The starting design is a nanobody modelled against a protein adenylyltransferase from Methanopyri, with all three CDR loops touching the target.

Target: MSRGDVPDWYVKYLRRRYRLFLEYVRRWRYWVRRIAEVIRERVDPRAEVIVFGSVVKGRATGGSDVDVLVVTERARELRPHEVAGIVEEELDLPEDHPFEFHLTTPEGFETRWRRFLDEYERVG

Starting binder: QVQLQESGGGLVQAGGSLRLSCAASGSSRSIGVAGWYRQAPGKQREFVAISNDAYSHYAGSVKGRFTISRDNAKNTVYLQMNSLEPEDTAVYYCNVLLGFGSYWGQGTQVTVSA

A model of the two together, with the target as the first chain:
């Protein structure tokens, strides 16, 4: 598409997407430390928080979500969107933030997740 | 892993219609901006149409004949092509902005015979 034909609504969309990428995806380690603090405070003080996917592999160019796996016994009673809601409220995240939450129990991590994760980082 | 499945191309006589589909799978995110582009042999890829949930925008050469639409429940984008002309002959590619990624379909051939 030529630049002269690009509608304003599309330019605004791309600019916001790029701004969110620079703040949240490029700075993902900063934000996941904050996320882990919220999860341990509001969800489970024993939770493990694990980041995986393209950001850990150094391949986040071109824009990727930040995948956050929360390992907690409370995954038996909570859904990913409930944990996301708590984090979003506490950190005042925009609704179009890049963090994608997954939940599993410690058992589920060992039996289902471990064989599919190649590179990941525990958040400390 | 995000995958796009394009379909709906083929051979059609001038004046005819085709509907292209582009279905996204492998992500829990909804499609943001999506669009269609085309490339005829020996030419550069050119813009055809883009949309979000509220707005659409078309290349002048297809305005009034082509309609972009979507079904967000199926994460699918469509291009309805009416009053096709031989000059519309090209490989059509969908592009989907999904989460923070940009994904391209494999391309589907549209051939319009006189």
């Amino acid at each position: 598409m030529s630049r002269g034909d690009v509608p304003d609504w599309y330019v605004k969309y791309l600019r916001r997407r790029y701004r969110l990428f620079l703040e949240y995806v490029r700075r993902w380690r900063y934000w996941v430390r904050r996320i882990a603090e919220v999860i341990r405070e509001r969800v489970d003080p024993r939770a493990e928080v694990i980041v995986f996917g393209s950001v850990v592999k150094g391949r986040a160019t071109g824009g990727s979500d930040v995948d956050v796996l929360v390992v907690t016994e409370r995954a038996r009673e909570l859904r990913p969107h409930e944990v996301a809601g708590i984090v979003e409220e506490e950190l005042d995240l925009p609704e179009d933030h890049p963090f994608e939450f997954h939940l599993t129990t410690p058992e589920g991590f060992e039996t289902r997740w471990r064989r599919f994760l190649d590179e990941y980082e525990r958040v400390g | 892993q995000v995958q796009l499945q394009e379909s709906g191309g083929g051979l059609v006589q001038a004046g005819g219609s085709l509907r292209l589909s582009c279905a996204a799978s492998g992500s829990s995110r909804s499609i943001g901006v999506a669009g269609w582009y085309r490339q005829a042999p020996g030419k550069q890829r050119e813009f055809v149409a883009i949309s979000n949930d509220a707005y659409s925008h078309y290349a002048g050469s297809v305005k009034g004949r082509f309609t972009i639409s979507r079904d967000n429940a199926k994460n699918t984008v469509y291009l309805q092509m009416n009053s096709l002309e031989p000059e519309d002959t090209a490989v059509y590619y969908c592009n989907v902005l999904l989460g923070f990624g940009s994904y391209w379909g494999q391309g589907t051939q549209v051939t319009v015979s006189a």

Numbering is sequential along each chain, without an antibody scheme. Binder Val33 and CDR2 gather around target Trp9 and Tyr10, CDR3 lies against target Arg17 and its neighbours, and binder Arg29 pairs with target Asp65. All structures and binding effects here are computed estimates, untested by experiment. Each trial modifies the best design so far, called the parent sequence.

Q: Binder Arg29 bonds to target Asp65 and His97, while binder Leu97 rests on target Tyr13 and Arg17. Should Arg29→Ser + Leu97→Tyr bind worse than the parent sequence?

A: No, predicted binding is about the same, and the parent sequence stays. The pose differs, however: Ser29 has no lasting contact, while Tyr97 meets target Arg15, Tyr18 and Arg19, hydrogen-bonding to the last. These contacts may offset the lost salt bridge.

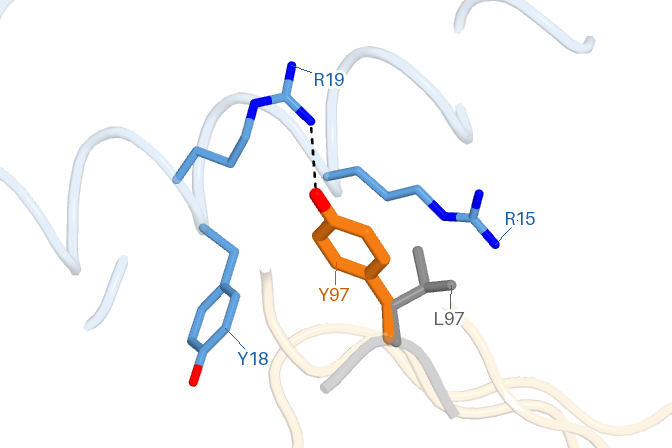
Leu97→Tyr near target Arg15, Tyr18 and Arg19 (blue), with the old binder overlaid on the new pose, old side chain gray and new orange. Here and below, any dashes link polar atoms that lie close in one sampled model; the text follows the consensus of the predictions, so the two can differ.

Q: Binder Tyr55 touches target Trp9, and binder Gly99 hydrogen-bonds through its backbone to target Arg17. Does Tyr55→Ile + Gly99→Arg sacrifice binding strength?

A: Yes, predicted strength falls sharply, and no reliable pose emerges. Arginine may crowd the loop or repel target Arg17, though either substitution could be responsible.

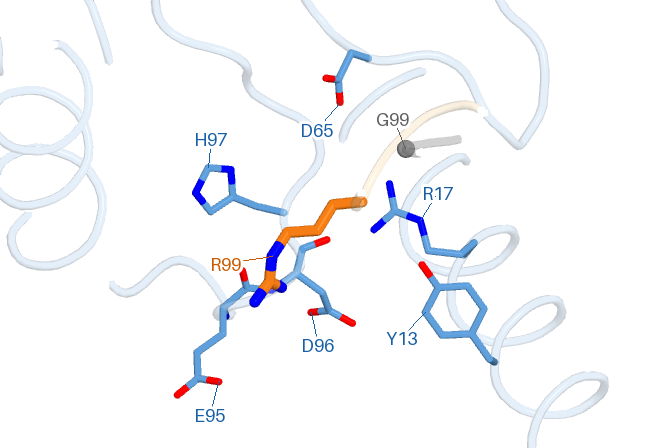
Gly99→Arg near target Tyr13, Arg17 and Asp65.

Q: Binder Ser56 grazes target Trp9. Is Ser56→Tyr + Gly99→Ala, again replacing the glycine bonded to target Arg17, a help, a hindrance or neither?

A: A large predicted hindrance, leaving placement uncertain. Both Gly99 replacements fare badly, suggesting that the loop needs glycine's flexibility, but neither is tested alone.

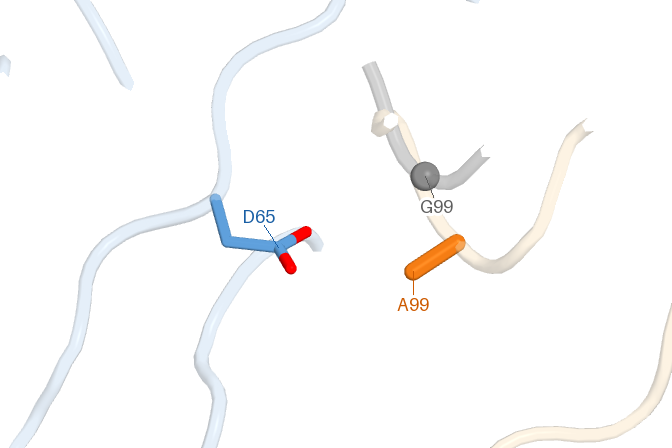
Gly99→Ala near target Asp65.

Q: The backbone of binder Gly101 hydrogen-bonds to target Arg17 and Gly63. Should Gly101→Thr weaken binding?

A: Yes, it is predicted to bind far worse, with no dependable pose. The loop as it stands may not accommodate a branched side chain.

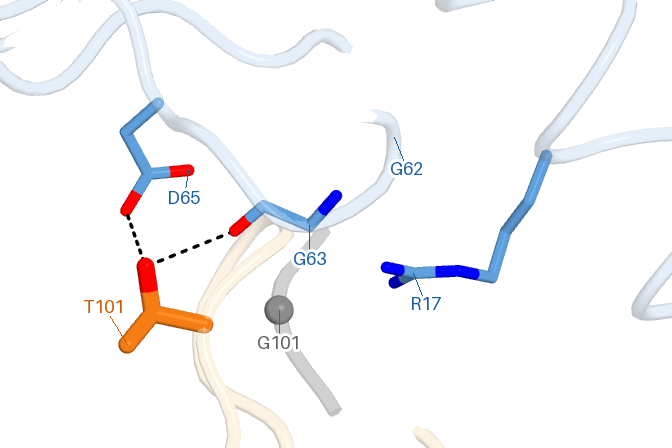
Gly101→Thr among target Arg17, Gly62, Gly63 and Asp65.

Q: Binder Val33 nestles against target Trp9, Tyr10 and Tyr13. Does Val33→Phe cost binding strength?

A: Yes, the modelled loss is large, and the pose becomes uncertain. A phenyl ring is probably too bulky among these aromatics.

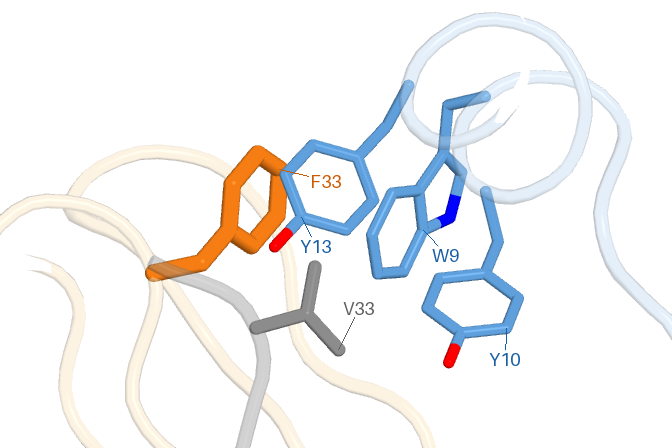
Val33→Phe beside target Trp9, Tyr10 and Tyr13.

Q: Binder Gly32 brushes target Tyr13, and binder Leu97 contacts target Tyr13 and Arg17. What is the verdict on Gly32→Ile + Leu97→Phe?

A: A predicted help, so both enter the parent sequence. Ile32 packs against target Tyr13, and Phe97 keeps leucine's partners. Binder Arg29 gains bonds to target Glu95 and Glu100, while binder Gly99 loses its bond to target Arg17. Together the larger side chains probably cover this helix better.

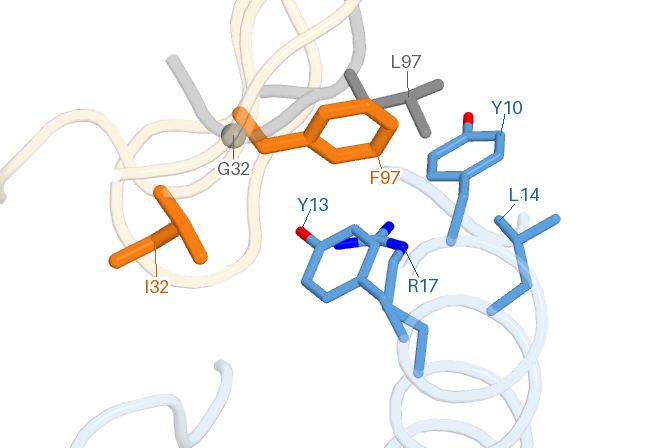
Gly32→Ile + Leu97→Phe beside target Tyr10, Tyr13, Leu14 and Arg17.

Q: Binder Ser51 skims target Trp9, and binder Tyr103 hydrogen-bonds to target Asp65. Should Ser51→Gly + Tyr103→Phe bind worse than the parent sequence?

A: Yes, far worse by prediction, without a trustworthy pose. Phenylalanine lacks tyrosine's hydroxyl, and glycine may loosen CDR2; either could matter.

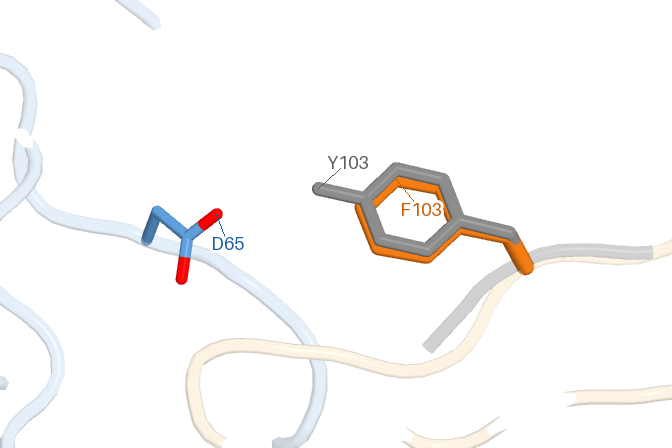
Tyr103→Phe near target Asp65, overlaid on the parent's pose.

Q: Binder Arg29 bonds to target Glu100 and the backbones of Glu95 and His97; binder Asn52 touches target Trp9. Does Arg29→Phe + Asn52→Ser sacrifice strength?

A: Yes, predicted strength drops steeply, and placement is unresolved. Phenylalanine cannot supply arginine's charge or hydrogen bonds, and serine may cover target Trp9 less well.

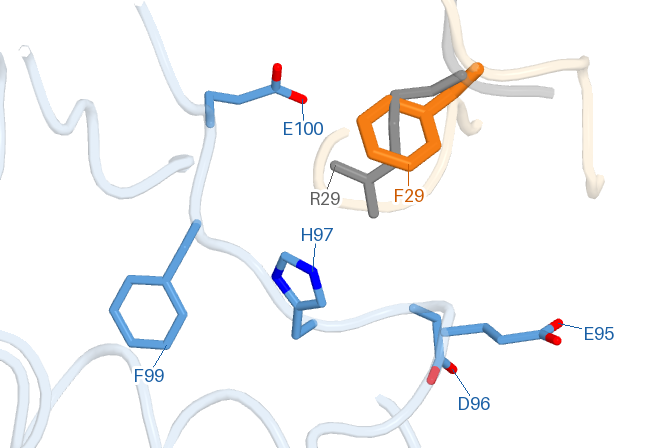
Arg29→Phe near target Glu95, His97 and Glu100, overlaid on the parent's pose.

Q: Binder Tyr55 leans on target Trp9, and binder Phe97 on target Tyr13 and Arg17. Does Tyr55→Asn + Phe97→Glu help, hinder or do neither?

A: It greatly hinders modelled binding, and no convincing pose appears. Losing two aromatic rings probably costs more packing than any attraction to target Arg17 repays.

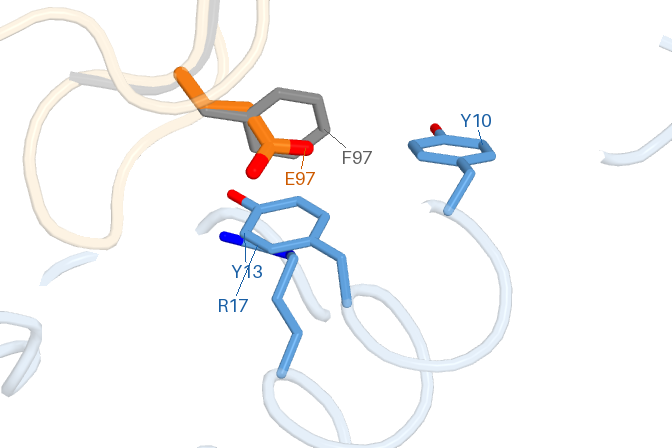
Phe97→Glu near target Tyr10, Tyr13 and Arg17, overlaid on the parent's pose.

Q: Binder Val33 contacts target Tyr10 and Tyr13, while binder Phe97 contacts target Tyr13 and Arg17. Should Val33→Gly + Phe97→Tyr bind less well?

A: Yes, much weaker binding is expected, with no settled pose. Glycine may leave a cavity, or the added hydroxyl may be awkward to bury.

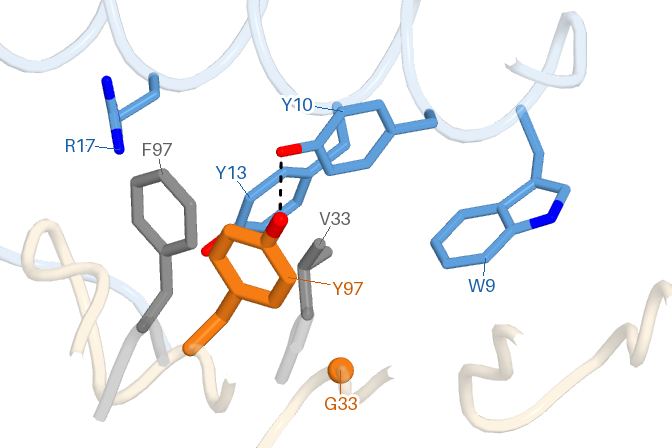
Val33→Gly + Phe97→Tyr beside target Trp9, Tyr10, Tyr13 and Arg17.

Q: Binder Arg29 engages target Glu95, His97 and Glu100, and binder Ser51 just reaches target Trp9. Does Arg29→Tyr + Ser51→Glu give up strength?

A: Yes, a great deal in the prediction, which cannot place the binder reliably. Removing a positive charge and adding a negative one plausibly suits the target's acidic loop poorly.

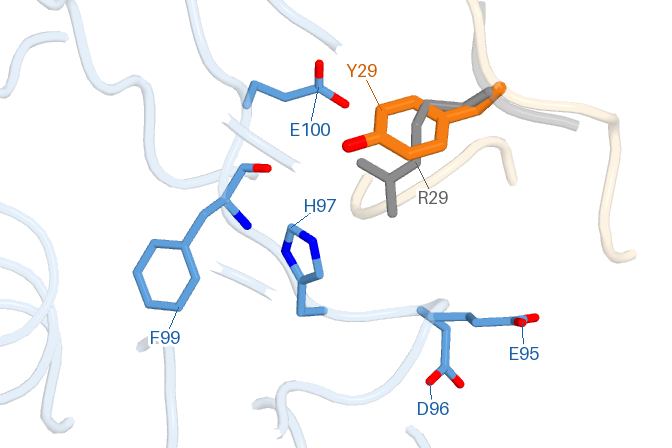
Arg29→Tyr near target Glu95, His97 and Glu100, overlaid on the parent's pose.

Q: Binder Ser28 has no consistent partner, while binder Phe100 lies among target Arg17, Leu20, Phe21, Val25, Ser64 and Pro98. Is Ser28→Thr + Phe100→Leu a help, a hindrance or neither?

A: A computed help, and both are carried forward. Thr28 packs against target Pro80, His81, Ala84 and Phe101, and hydrogen-bonds to target Glu100 and the Phe101 backbone. Leu100 retains most of phenylalanine's contacts, and binder Arg29 regains its salt bridge to target Asp65. Threonine's methyl may seat CDR1 while its hydroxyl bonds, though the two substitutions' contributions cannot be separated.

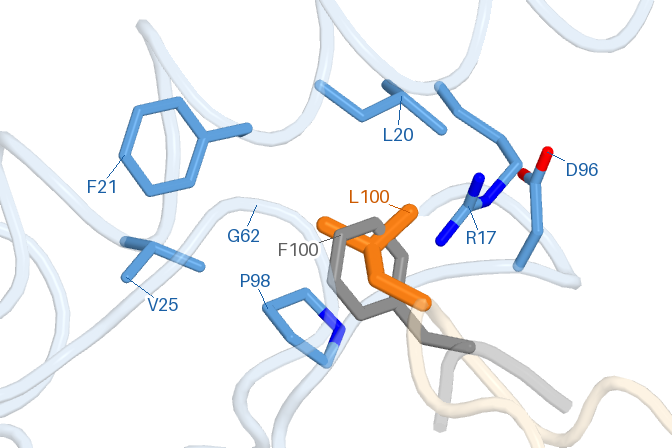
Phe100→Leu among target Arg17, Leu20, Phe21 and Pro98.

Q: Binder Gly101 now shares a backbone hydrogen bond with target Gly63. Should Gly101→Thr bind worse than this parent sequence?

A: No, it is predicted to bind better and is kept. Thr101 hydrogen-bonds to the backbone of target Gly63. The contacts do not explain the reversal from its earlier trial; perhaps intervening substitutions, such as neighbouring Leu100, let the loop accept threonine.

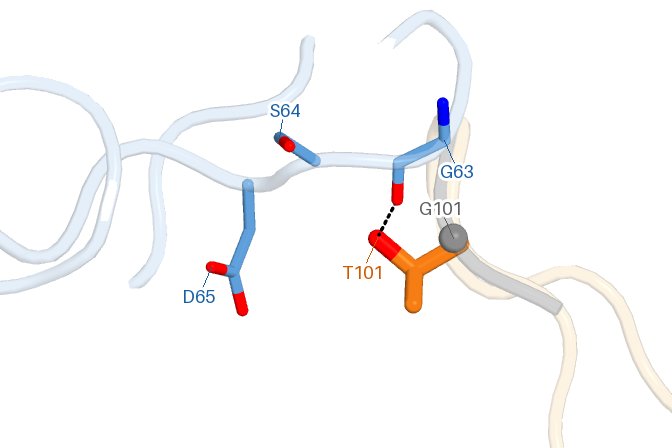
Gly101→Thr beside target Gly63, Ser64 and Asp65.

Q: Binder Arg29 forms salt bridges with target Asp65 and Glu100, and binder Tyr103 lightly touches that aspartate. Does Arg29→Ser + Tyr103→Met sacrifice strength?

A: Yes, the predicted loss is severe, with no credible pose. The missing salt bridges are a likely cause, although methionine may contribute. Ser29's earlier neutral result involves a different pose and accompanying substitution.

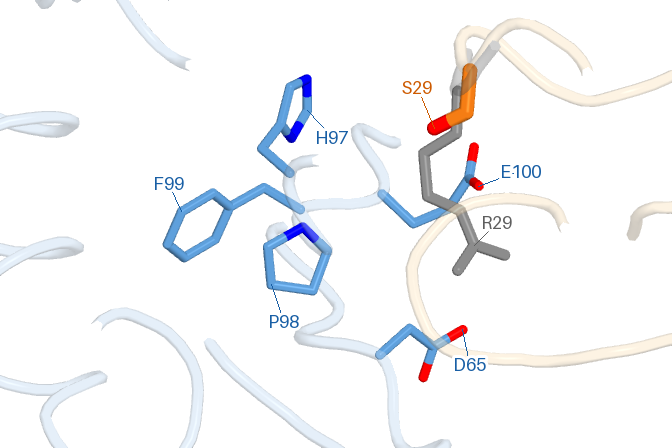
Arg29→Ser near target Asp65 and Glu100, overlaid on the parent's pose.

Q: Binder Tyr55 meets target Trp9, and binder Leu100 meets target Arg17, Leu20, Phe21 and Pro98. What is the verdict on Tyr55→Glu + Leu100→Phe?

A: A predicted hindrance, so neither is kept. Glu55 still touches target Trp9, while Phe100 trades target Phe21 for Val25 and His97. Binder Ser27 loses its bonds to target His81 and Glu100. Glutamate may cover tryptophan poorly, or phenylalanine may nudge the binder aside.

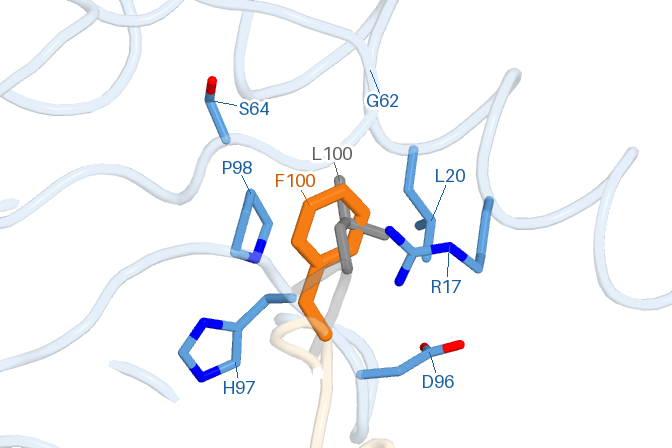
Leu100→Phe among target Arg17, Leu20, His97 and Pro98.

Q: Binder Ser27 hydrogen-bonds to target Glu100 and, through its backbone, to target His81. Should Ser27→Thr weaken binding?

A: No, predicted binding improves, and the substitution stays. Thr27 retains only the bond to target Glu100, so the contacts leave the gain unexplained. Its branching may steady CDR1.

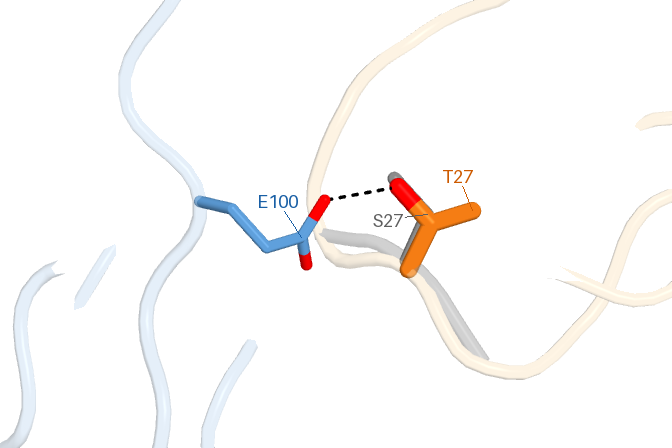
Ser27→Thr beside target Glu100.

The best design, predicted to bind far better than the start and with a confidently modelled interface, carries Ser27→Thr + Ser28→Thr + Gly32→Ile + Leu97→Phe + Phe100→Leu + Gly101→Thr.

Final binder: QVQLQESGGGLVQAGGSLRLSCAASGTTRSIIVAGWYRQAPGKQREFVAISNDAYSHYAGSVKGRFTISRDNAKNTVYLQMNSLEPEDTAVYYCNVFLGLTSYWGQGTQVTVSA

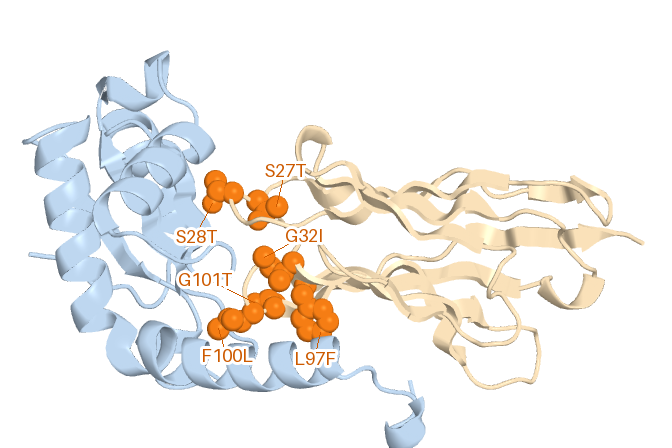
The final complex, with the target pale blue, the binder pale orange and the changed side chains as orange spheres.

The predictions favor a polar stretch in CDR1: binder Thr27 and Thr28 hydrogen-bonding to target Glu100, and binder Arg29 pairing with target Asp65 and Glu100. Around target Tyr13 they favor hydrophobic packing from binder Ile32, a compact Val33 and an aromatic Phe97, with binder Ile50, Asn52 and Tyr55 retained against target Trp9. Binder Leu100 suits the patch at target Leu20, Phe21 and Pro98, and in this setting binder Thr101 suits target Gly63.

They discourage bulk at binder position 33 and threonine at 101 in the otherwise unchanged starting design. Less certainly, because the evidence comes from paired substitutions, they also discourage removing the binder's Arg29 charge or Val33 side chain, replacing its Gly99, Ser51 or Tyr103, and giving up its aromatic rings at 55 and 97.